# Fitting a minibinder to ImmR

How can a small protein grip a surface where greasy groups lie among charges and amides? Burying the greasy groups releases ordered water, but any polar group covered along with them needs a new partner. That is the problem at this site on ImmR, a helix-turn-helix transcriptional regulator from Bacillota. All structures and binding effects described here are predicted by computation, not measured in a laboratory.

Target sequence: MNTNDLANRLKFLRAKANYTQSYVCSKIHLSRSSYSNYENGLRVPPLDILKLLAEFYDTSLDYLVGMTDCPEKYPFASAEMYLLFATCQDMASPALNEVLSYACYRKQMEKH

Starting minibinder: MSLEEREREREIRRLKREQEYFIRKFEEYMRKMRRARRAGEPEKARMASRKANQAVDELARVTDALNEARARA

Backbone model:
Amino acid sequence: MNTNDLANRLKFLRAKANYTQSYVCSKIHLSRSSYSNYENGLRVPPLDILKLLAEFYDTSLDYLVGMTDCPEKYPFASAEMYLLFATCQDMASPALNEVLSYACYRKQMEKH
Amino acid sequence: MSLEEREREREIRRLKREQEYFIRKFEEYMRKMRRARRAGEPEKARMASRKANQAVDELARVTDALNEARARA
């Protein structure tokens, strides 16, 4: 696939977290030159490094390699969250929009 | 609060808004790029990729400035 996508997503995740390259390298024990090359699209990280970066940024390999546009990992923290996902994934769009609207309403009510 | 602290707080708020803006722009152009690739539209995909590159570079510059403004205590 396109190595620019990976490089741009690494730069995006680092900047969104307000990290410097130096900070990332110190935390995951990579050389500055290696990480800089990954972030600039000059080298493709080997798989073990890619897994480490995904874990460090709390994202998925799918996001890093461009298989999804969603940077968040989705952990099913509870059975209820899994059932909600499973119930919704086959819904037609109008019904799914109604469920989403109710979820947003409930979330807003909890904040006041 | 001193005038310098007030000016720093305004600069931080401005930089955070710019950061949020470029975050949204990057995500928008990455989605457009993927859509164009799936649709077999390579010229549109290249244009969106170029705009995504520009947005993430701006995001990095704004983030560096934000980190520096916060470090001045």
């Amino acid at each position: 696939m396109n190595t620019n996508d990976l490089a741009n997503r690494l730069k995006f995740l680092r900047a969104k977290a307000n990290y410097t390259q130096s900070y990332v390298c110190s935390k995951i024990h990579l050389s500055r030159s290696s990480y800089s090359n990954y972030e600039n699209g000059l080298r493709v990280p080997p798989l073990d490094i890619l897994k480490l970066l995904a874990e460090f940024y709390d994202t998925s390999l799918d996001y890093l390699v461009g298989m999804t546009d969603c940077p968040e990992k989705y952990p099913f923290a509870s059975a209820e969250m899994y059932l909600l996902f499973a119930t919704c994934q086959d819904m037609a769009s109008p019904a799914l929009n109604e469920v989403l609207s109710y979820a947003c309403y409930r979330k807003q009510m909890e904040k006041h | 609060m001193s005038l310098e602290e007030r000016e720093r707080e305004r600069e931080i708020r401005r930089l955070k808004r710019e950061q949020e803006y470029f975050i949204r722009k990057f995500e928008e152009y990455m989605r457009k790029m993927r859509r164009a690739r799936r649709a077999g539209e390579p010229e549109k995909a290249r244009m969106a990729s170029r705009k995504a590159n520009q947005a993430v570079d701006e995001l990095a510059r704004v983030t560096d400035a934000l980190n520096e403004a916060r470090a001045r205590a």

The binder presents two helices to the target. A script chooses replacements in the binder, and each trial is compared with the incumbent, the best design so far. Replacements carry forward only when their variant becomes the incumbent.

## 1. E27D

Binder Glu27, on the first helix, rests against the target's Phe12. What does shortening it to aspartate do?

Result: The variant ranks worse. Asp27 only grazes the ring. The charge is unchanged, so glutamate's extra methylene probably matters for reaching Phe12.

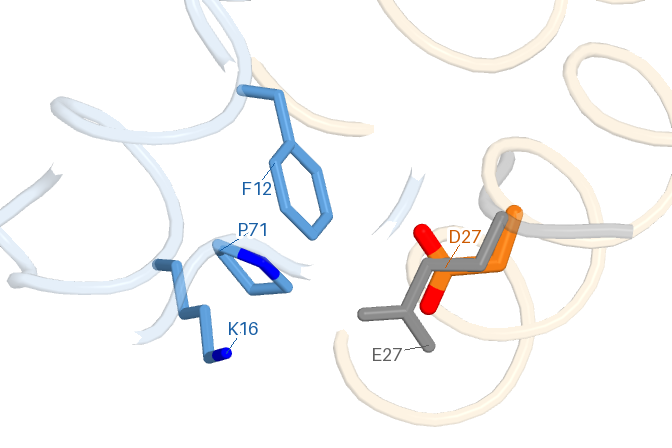
E27D near target Phe12, Lys16 and Pro71, with the old side chain gray, the new one orange and target residues blue. These views use one predicted model apiece and draw its polar contacts as dashes; the description keeps to bonds found in a majority of the models.

## 2. F26V

Binder Phe26, also on the first helix, lies against target Asn8 and Phe12. How does the smaller valine compare?

Result: It is predicted to bind far worse, and the complex cannot be modelled with confidence. Valine is hydrophobic too, but likely too short to fill the ring's space.

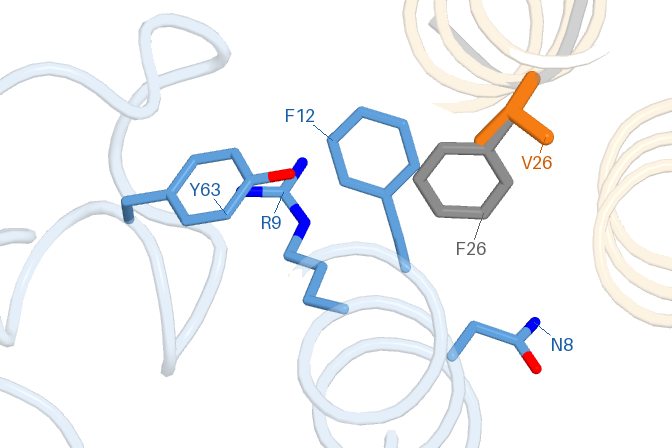
F26V laid onto the earlier design's pose, beside target Asn8, Arg9, Phe12 and Tyr63.

## 3. F26L/E27T/R31H

Binder Phe26 and Glu27 both meet target Phe12, while binder Arg31 brushes target Asp69. What happens when all three change?

Result: The design ranks far worse, with no reliable placement on the target. Poorer coverage of Phe12 is a plausible cause, though the replacements cannot be judged separately.

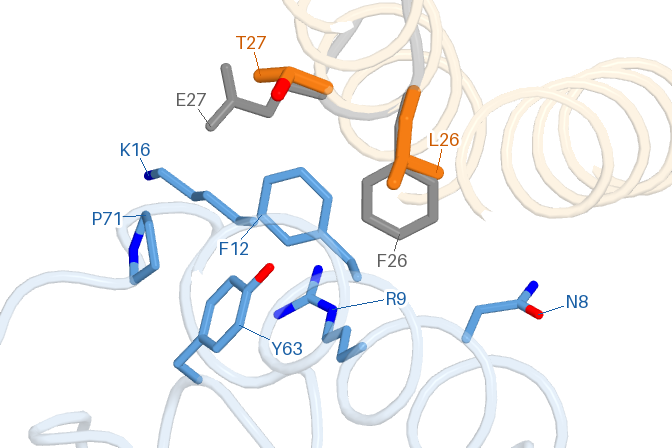
F26L/E27T laid onto the earlier design's pose, near target Asn8, Arg9, Phe12 and Lys16.

## 4. V56E

On the second helix, binder Val56 nestles among target Asn8, Lys11 and Phe12. Does glutamate suit these neighbors?

Result: Predicted binding is far worse, and the binding mode becomes uncertain. Although a lysine is close, burying a carboxylate beside Phe12 probably costs more than charge pairing could repay.

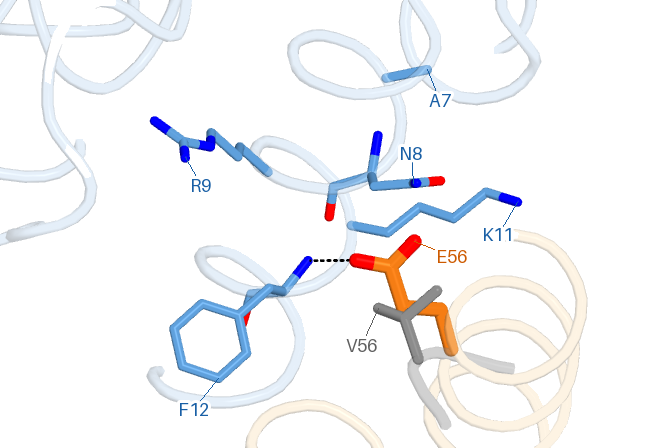
V56E among target Asn8, Lys11 and Phe12.

## 5. Q19K/M30K/R70Y

Binder Gln19 hydrogen-bonds to target Asn18, which binder Arg70 barely reaches, and binder Met30 leans on target Arg9. How do two lysines and a tyrosine fare?

Result: They rank far worse and yield no trustworthy model of the complex. Lys30 might be repelled by target Arg9, but this trial cannot single it out.

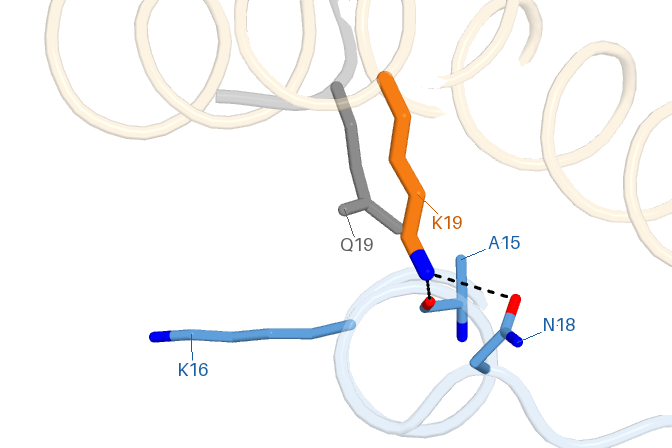
Q19K near target Ala15, Lys16 and Asn18.

## 6. E4S/A69V

Binder Glu4 and Ala69 lie near opposite ends of the chain, and neither keeps hold of the target. What comes of replacing them?

Result: The pair ranks better and becomes the incumbent. Ser4 and Val69 make no lasting target contact either, so the contacts leave the gain unexplained.

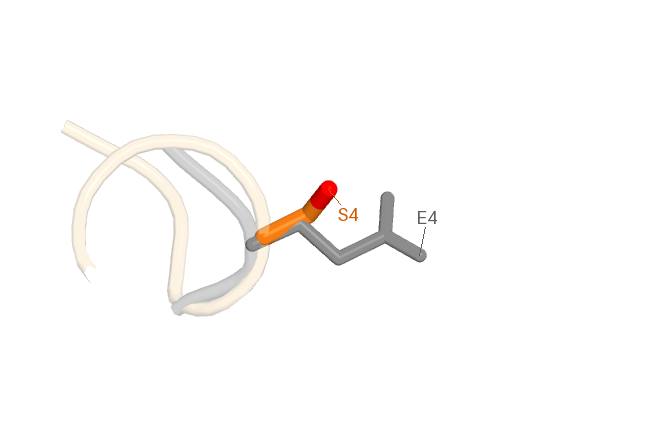
E4S, with no target residue close enough to draw.

## 7. D57N

Binder Asp57, on the second helix, forms a salt bridge with target Lys11. What if its acid becomes an amide?

Result: The variant is predicted to bind better and takes over as incumbent. Asn57 hydrogen-bonds to the same lysine. Perhaps the amide keeps that partner while paying less to shed water; a salt bridge is not automatically the better choice.

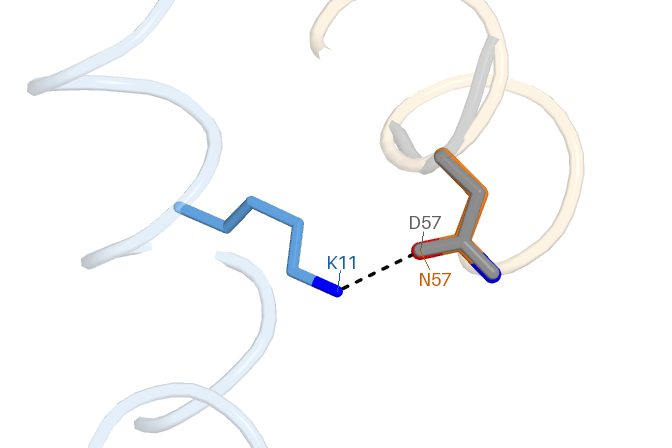
D57N beside target Lys11.

## 8. F26I/R31E/R50M

In the incumbent, binder Phe26 touches target Asn8, Arg9 and Phe12, binder Arg31 touches target Asp69, and binder Arg50 has no regular partner. How does this triple replacement do?

Result: It ranks far worse. Ile26 retains only Phe12, while Glu31 and Met50 have no stable contacts. The second helix gains contacts, but binder Ile23 and Glu27 leave target Phe12, and binder Met30 leaves target Arg9. This suggests a loosened first helix, with no single replacement clearly responsible.

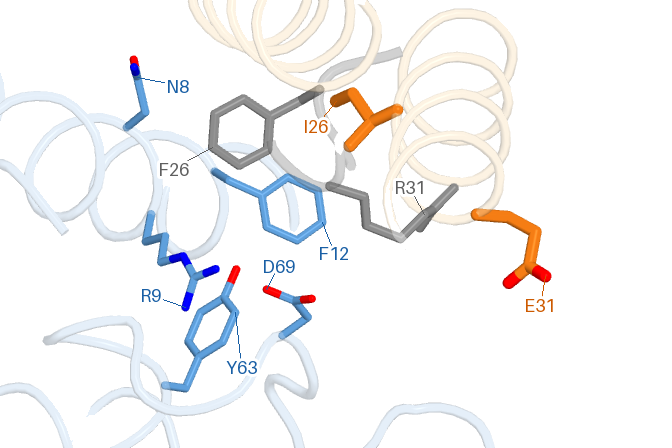
F26I/R31E near target Asn8, Arg9, Phe12 and Asp69.

## 9. S49R/N57D/N67H

Along the binder's second helix, Ser49 is free of the target, Asn57 bonds to target Lys11, and Asn67 bonds to the backbone of target Asn18. What follows from changing them together?

Result: Predicted binding is far worse. Arg49 and Asp57 form salt bridges with target Asp5 and Lys11, while His67 keeps the backbone bond and touches target Asn18 and Thr20. Binder Glu27 also pairs with target Lys16. However, binder Phe26 and Met30 lose target Arg9, and binder Arg31 loses target Asp69. That lost packing and the reversal of D57N may outweigh the new pairings.

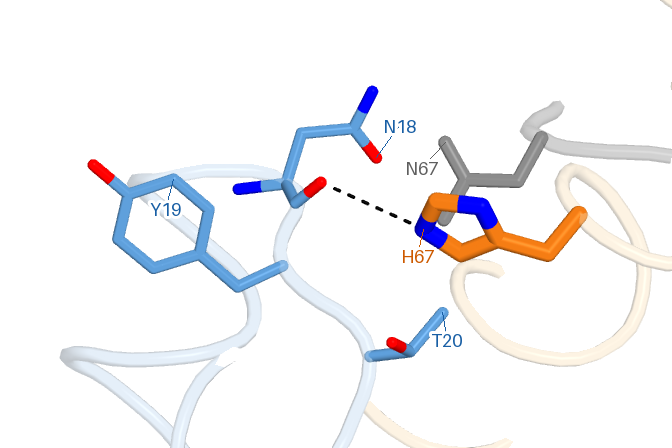
N67H beside target Asn18, Tyr19 and Thr20.

## 10. F26T/M30Y

Binder Phe26 spans target Asn8, Arg9 and Phe12, and binder Met30 covers target Asp5 and Arg9. What if the aromatic ring moves one helical turn along?

Result: The variant ranks far worse. Thr26 reaches only Phe12, and Tyr30 merely skims Asn8 and Arg9. New salt bridges form elsewhere, but binder Arg31, Met33 and Arg34 lose contacts. The tyrosine apparently cannot stand in for the missing phenylalanine.

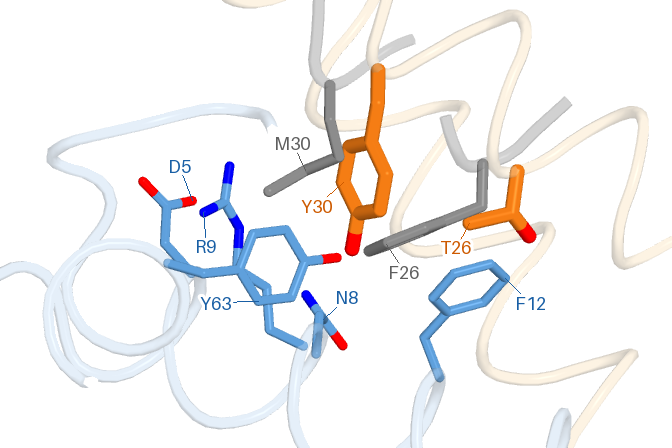
F26T/M30Y near target Asp5, Asn8, Arg9 and Phe12.

## 11. N53T

Binder Asn53, on the second helix, hydrogen-bonds to target Asn8. How does threonine compare?

Result: It ranks about the same, and the incumbent stays. Thr53 also bonds to Asn8, so a hydroxyl seems to serve as well as an amide.

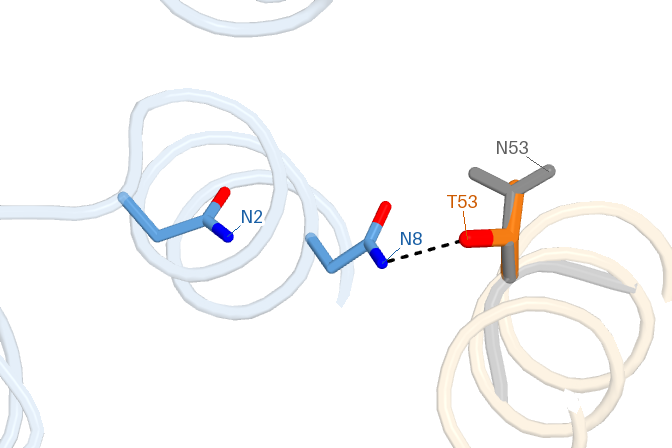
N53T near target Asn2 and Asn8.

## 12. E9R/N53T/A60D

Binder Glu9 has no steady partner, binder Asn53 bonds to target Asn8, and binder Ala60 sits against target Lys11. What does this combination do?

Result: It ranks better, and all three replacements enter the incumbent. Asp60 still touches Lys11 and adds a salt bridge to target Arg14. Thr53 keeps its bond, the binder's Arg9 has no steady contact, and binder Arg34 loses a backbone bond to target Met67. Since N53T alone changes little, the new bridge is a plausible explanation, but E9R may contribute.

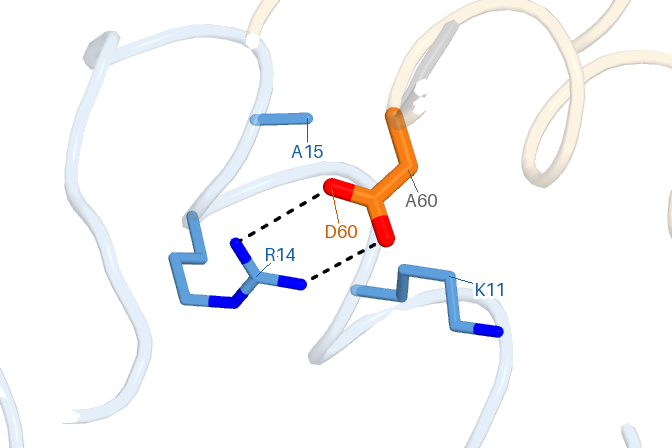
A60D beside target Lys11, Arg14 and Ala15.

## 13. D60Q/R70Q

Binder Asp60 touches target Lys11 and pairs with target Arg14, while binder Arg70 grazes target Asn18. How does glutamine do at both positions?

Result: The design is predicted to bind far worse. Gln60 stays against Lys11 but offers Arg14 only a neutral hydrogen bond, and Gln70 drifts from the target. The lost negative charge is a likely cause, although R70Q is not ruled out.

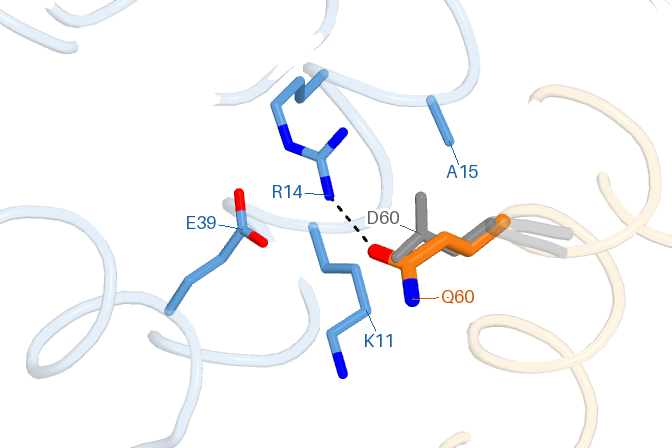
D60Q near target Lys11, Arg14, Ala15 and Glu39.

## 14. M30N

Binder Met30 lies across target Asp5 and Arg9. What happens with a shorter, polar asparagine?

Result: The ranking is essentially unchanged, so Met30 stays. Asn30 only brushes target Arg9 and Asp69, while binder Arg34 regains its backbone bond to target Met67. Methionine's packing appears dispensable, or is compensated.

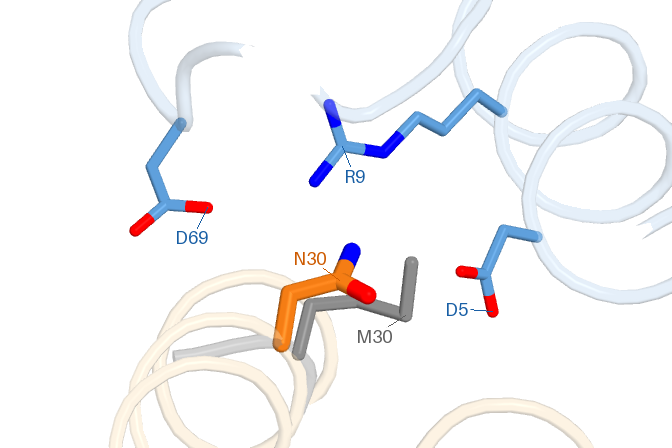
M30N near target Asp5, Arg9 and Asp69.

## 15. D60E

Binder Asp60 rests on target Lys11 and bridges to target Arg14. What does a longer acid change?

Result: Predicted binding is about level, and Asp60 remains. Glu60 forms salt bridges with both Lys11 and Arg14 but also approaches the target's negative Glu39. Added attraction and repulsion may cancel.

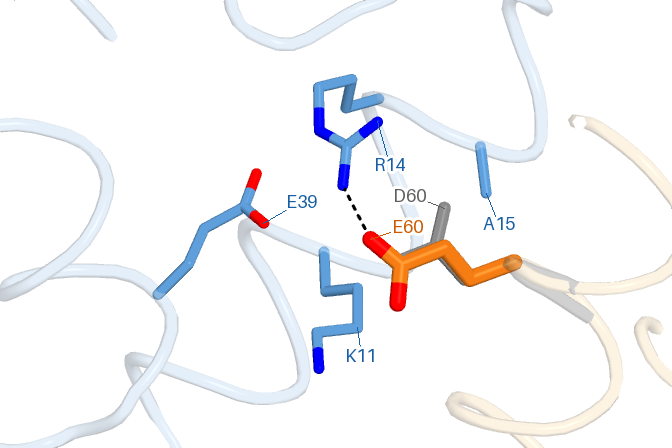
D60E among target Lys11, Arg14, Ala15 and Glu39.

## 16. F26V

Binder Phe26 still contacts target Asn8, Arg9 and Phe12. How does valine fare in the present incumbent?

Result: It ranks worse, a milder loss than in trial 2. Val26 holds only Phe12, while binder Ile23 and Met30 pick up target Lys16 and Asn8, respectively. The replacements adopted since then may cushion the loss of the ring.

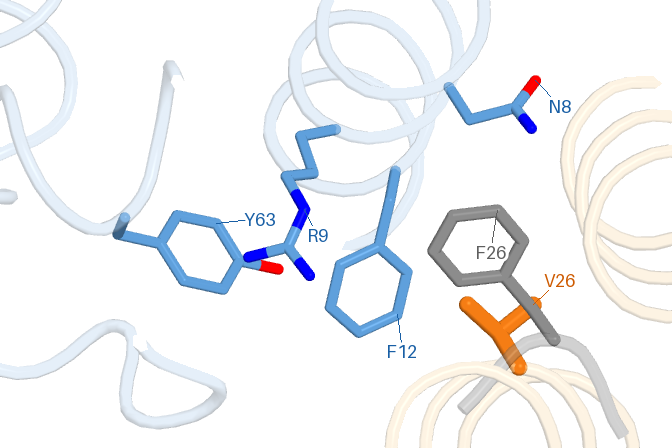
F26V beside target Asn8, Arg9, Phe12 and Tyr63.

## 17. Q19M/M33A/T63S

Binder Gln19 bonds to target Asn18, and binder Met33 touches target Asp5. Binder Thr63 meets target Ala15 and Asn18, bonding to the alanine's backbone. What is the effect of replacing all three?

Result: The variant ranks much the same and is not adopted. Met19 settles against target Lys16 and Asn18, and Ser63 keeps the backbone bond while adding one to Asn18. Ala33 loses contact, and binder Arg34 trades packing on target Thr68 and Asp69 for a backbone bond to target Met67. Gains and losses may balance.

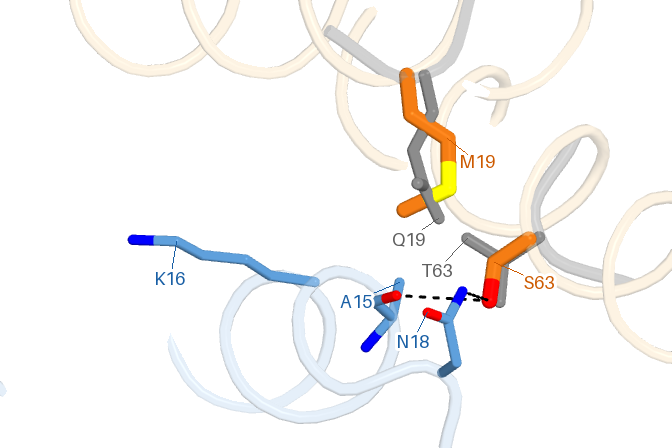
Q19M/T63S near target Ala15, Lys16 and Asn18.

## 18. D60N

Binder Asp60 lies against target Lys11 and pairs with target Arg14. What does an amide of similar size do here?

Result: It ranks far worse. Asn60 makes only glancing contacts, binder Thr63 loses its backbone bond to target Ala15, and binder Arg34 leaves target Thr68. With glutamate tolerated and both amide variants falling behind, negative charge seems to be what counts here. The same swap helps at binder position 57, so its value depends on the surroundings.

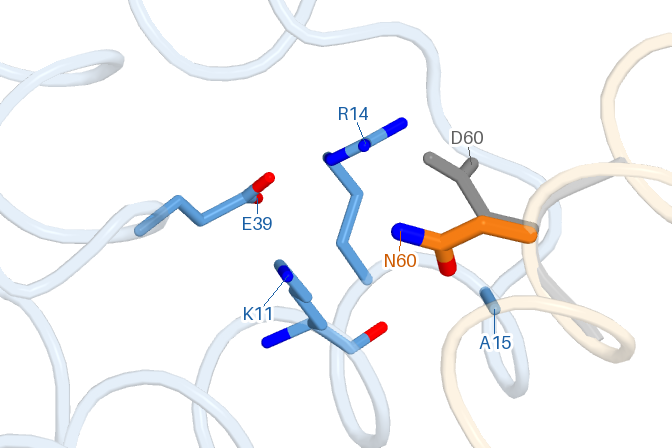
D60N near target Lys11, Arg14, Ala15 and Glu39.

## 19. T53Y

Binder Thr53 hydrogen-bonds to target Asn8. How does a bulky tyrosine compare?

Result: The two rank about equally, and Thr53 stays. Tyr53 hardly touches Asn8, while binder Ile23 gains target Lys16 and binder Arg34 bonds to the backbone of target Met67. The hydrogen bond at position 53 appears optional.

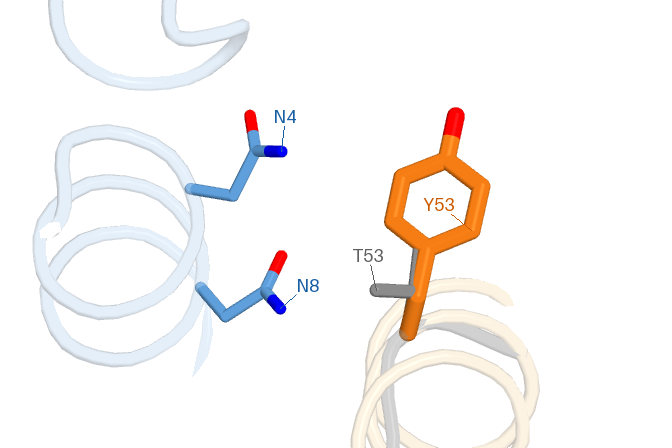
T53Y near target Asn4 and Asn8.

## The final design

The best design comes from trial 12 and carries E4S/E9R/N53T/D57N/A60D/A69V. It ranks far better than the starting design, and its interface is predicted with confidence.

Final sequence: MSLSERERRREIRRLKREQEYFIRKFEEYMRKMRRARRAGEPEKARMASRKATQAVNELDRVTDALNEVRARA

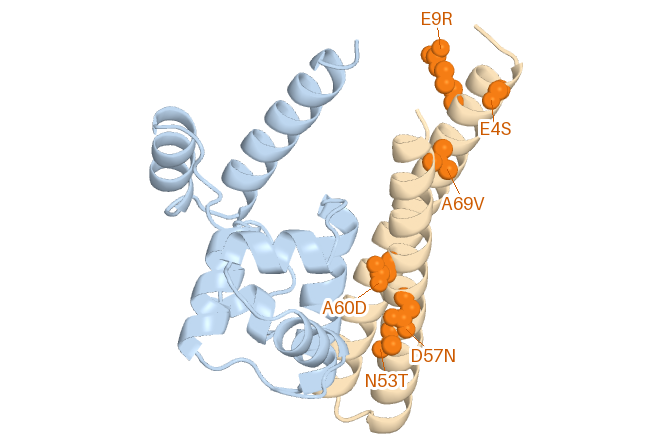
The final complex, with the target pale blue, the binder pale orange and side chains that differ from the start as orange spheres.

## What does this target want from a binder?

The predictions favor close nonpolar packing around target Phe12, supplied by binder Ile23, Phe26, Glu27, Val56 and Leu59. Position 26 does best with its aromatic ring, position 56 with valine rather than an acid, and position 27 with the reach of glutamate.

Beside that patch, they favor a neutral amide at binder position 57, facing target Lys11, and a carboxylate at position 60, facing target Arg14. Around the rim, binder Arg34 and Arg37 pair with target Asp69 and Asp5, and binder Thr63 and Asn67 bond to the target's backbone, though none of these is tested alone. Binder position 53 accepts varied side chains, and position 30 tolerates asparagine.

The predictions argue against shrinking binder Phe26, placing an acid at position 56, putting an amide at position 60, or collecting salt bridges at the expense of packing.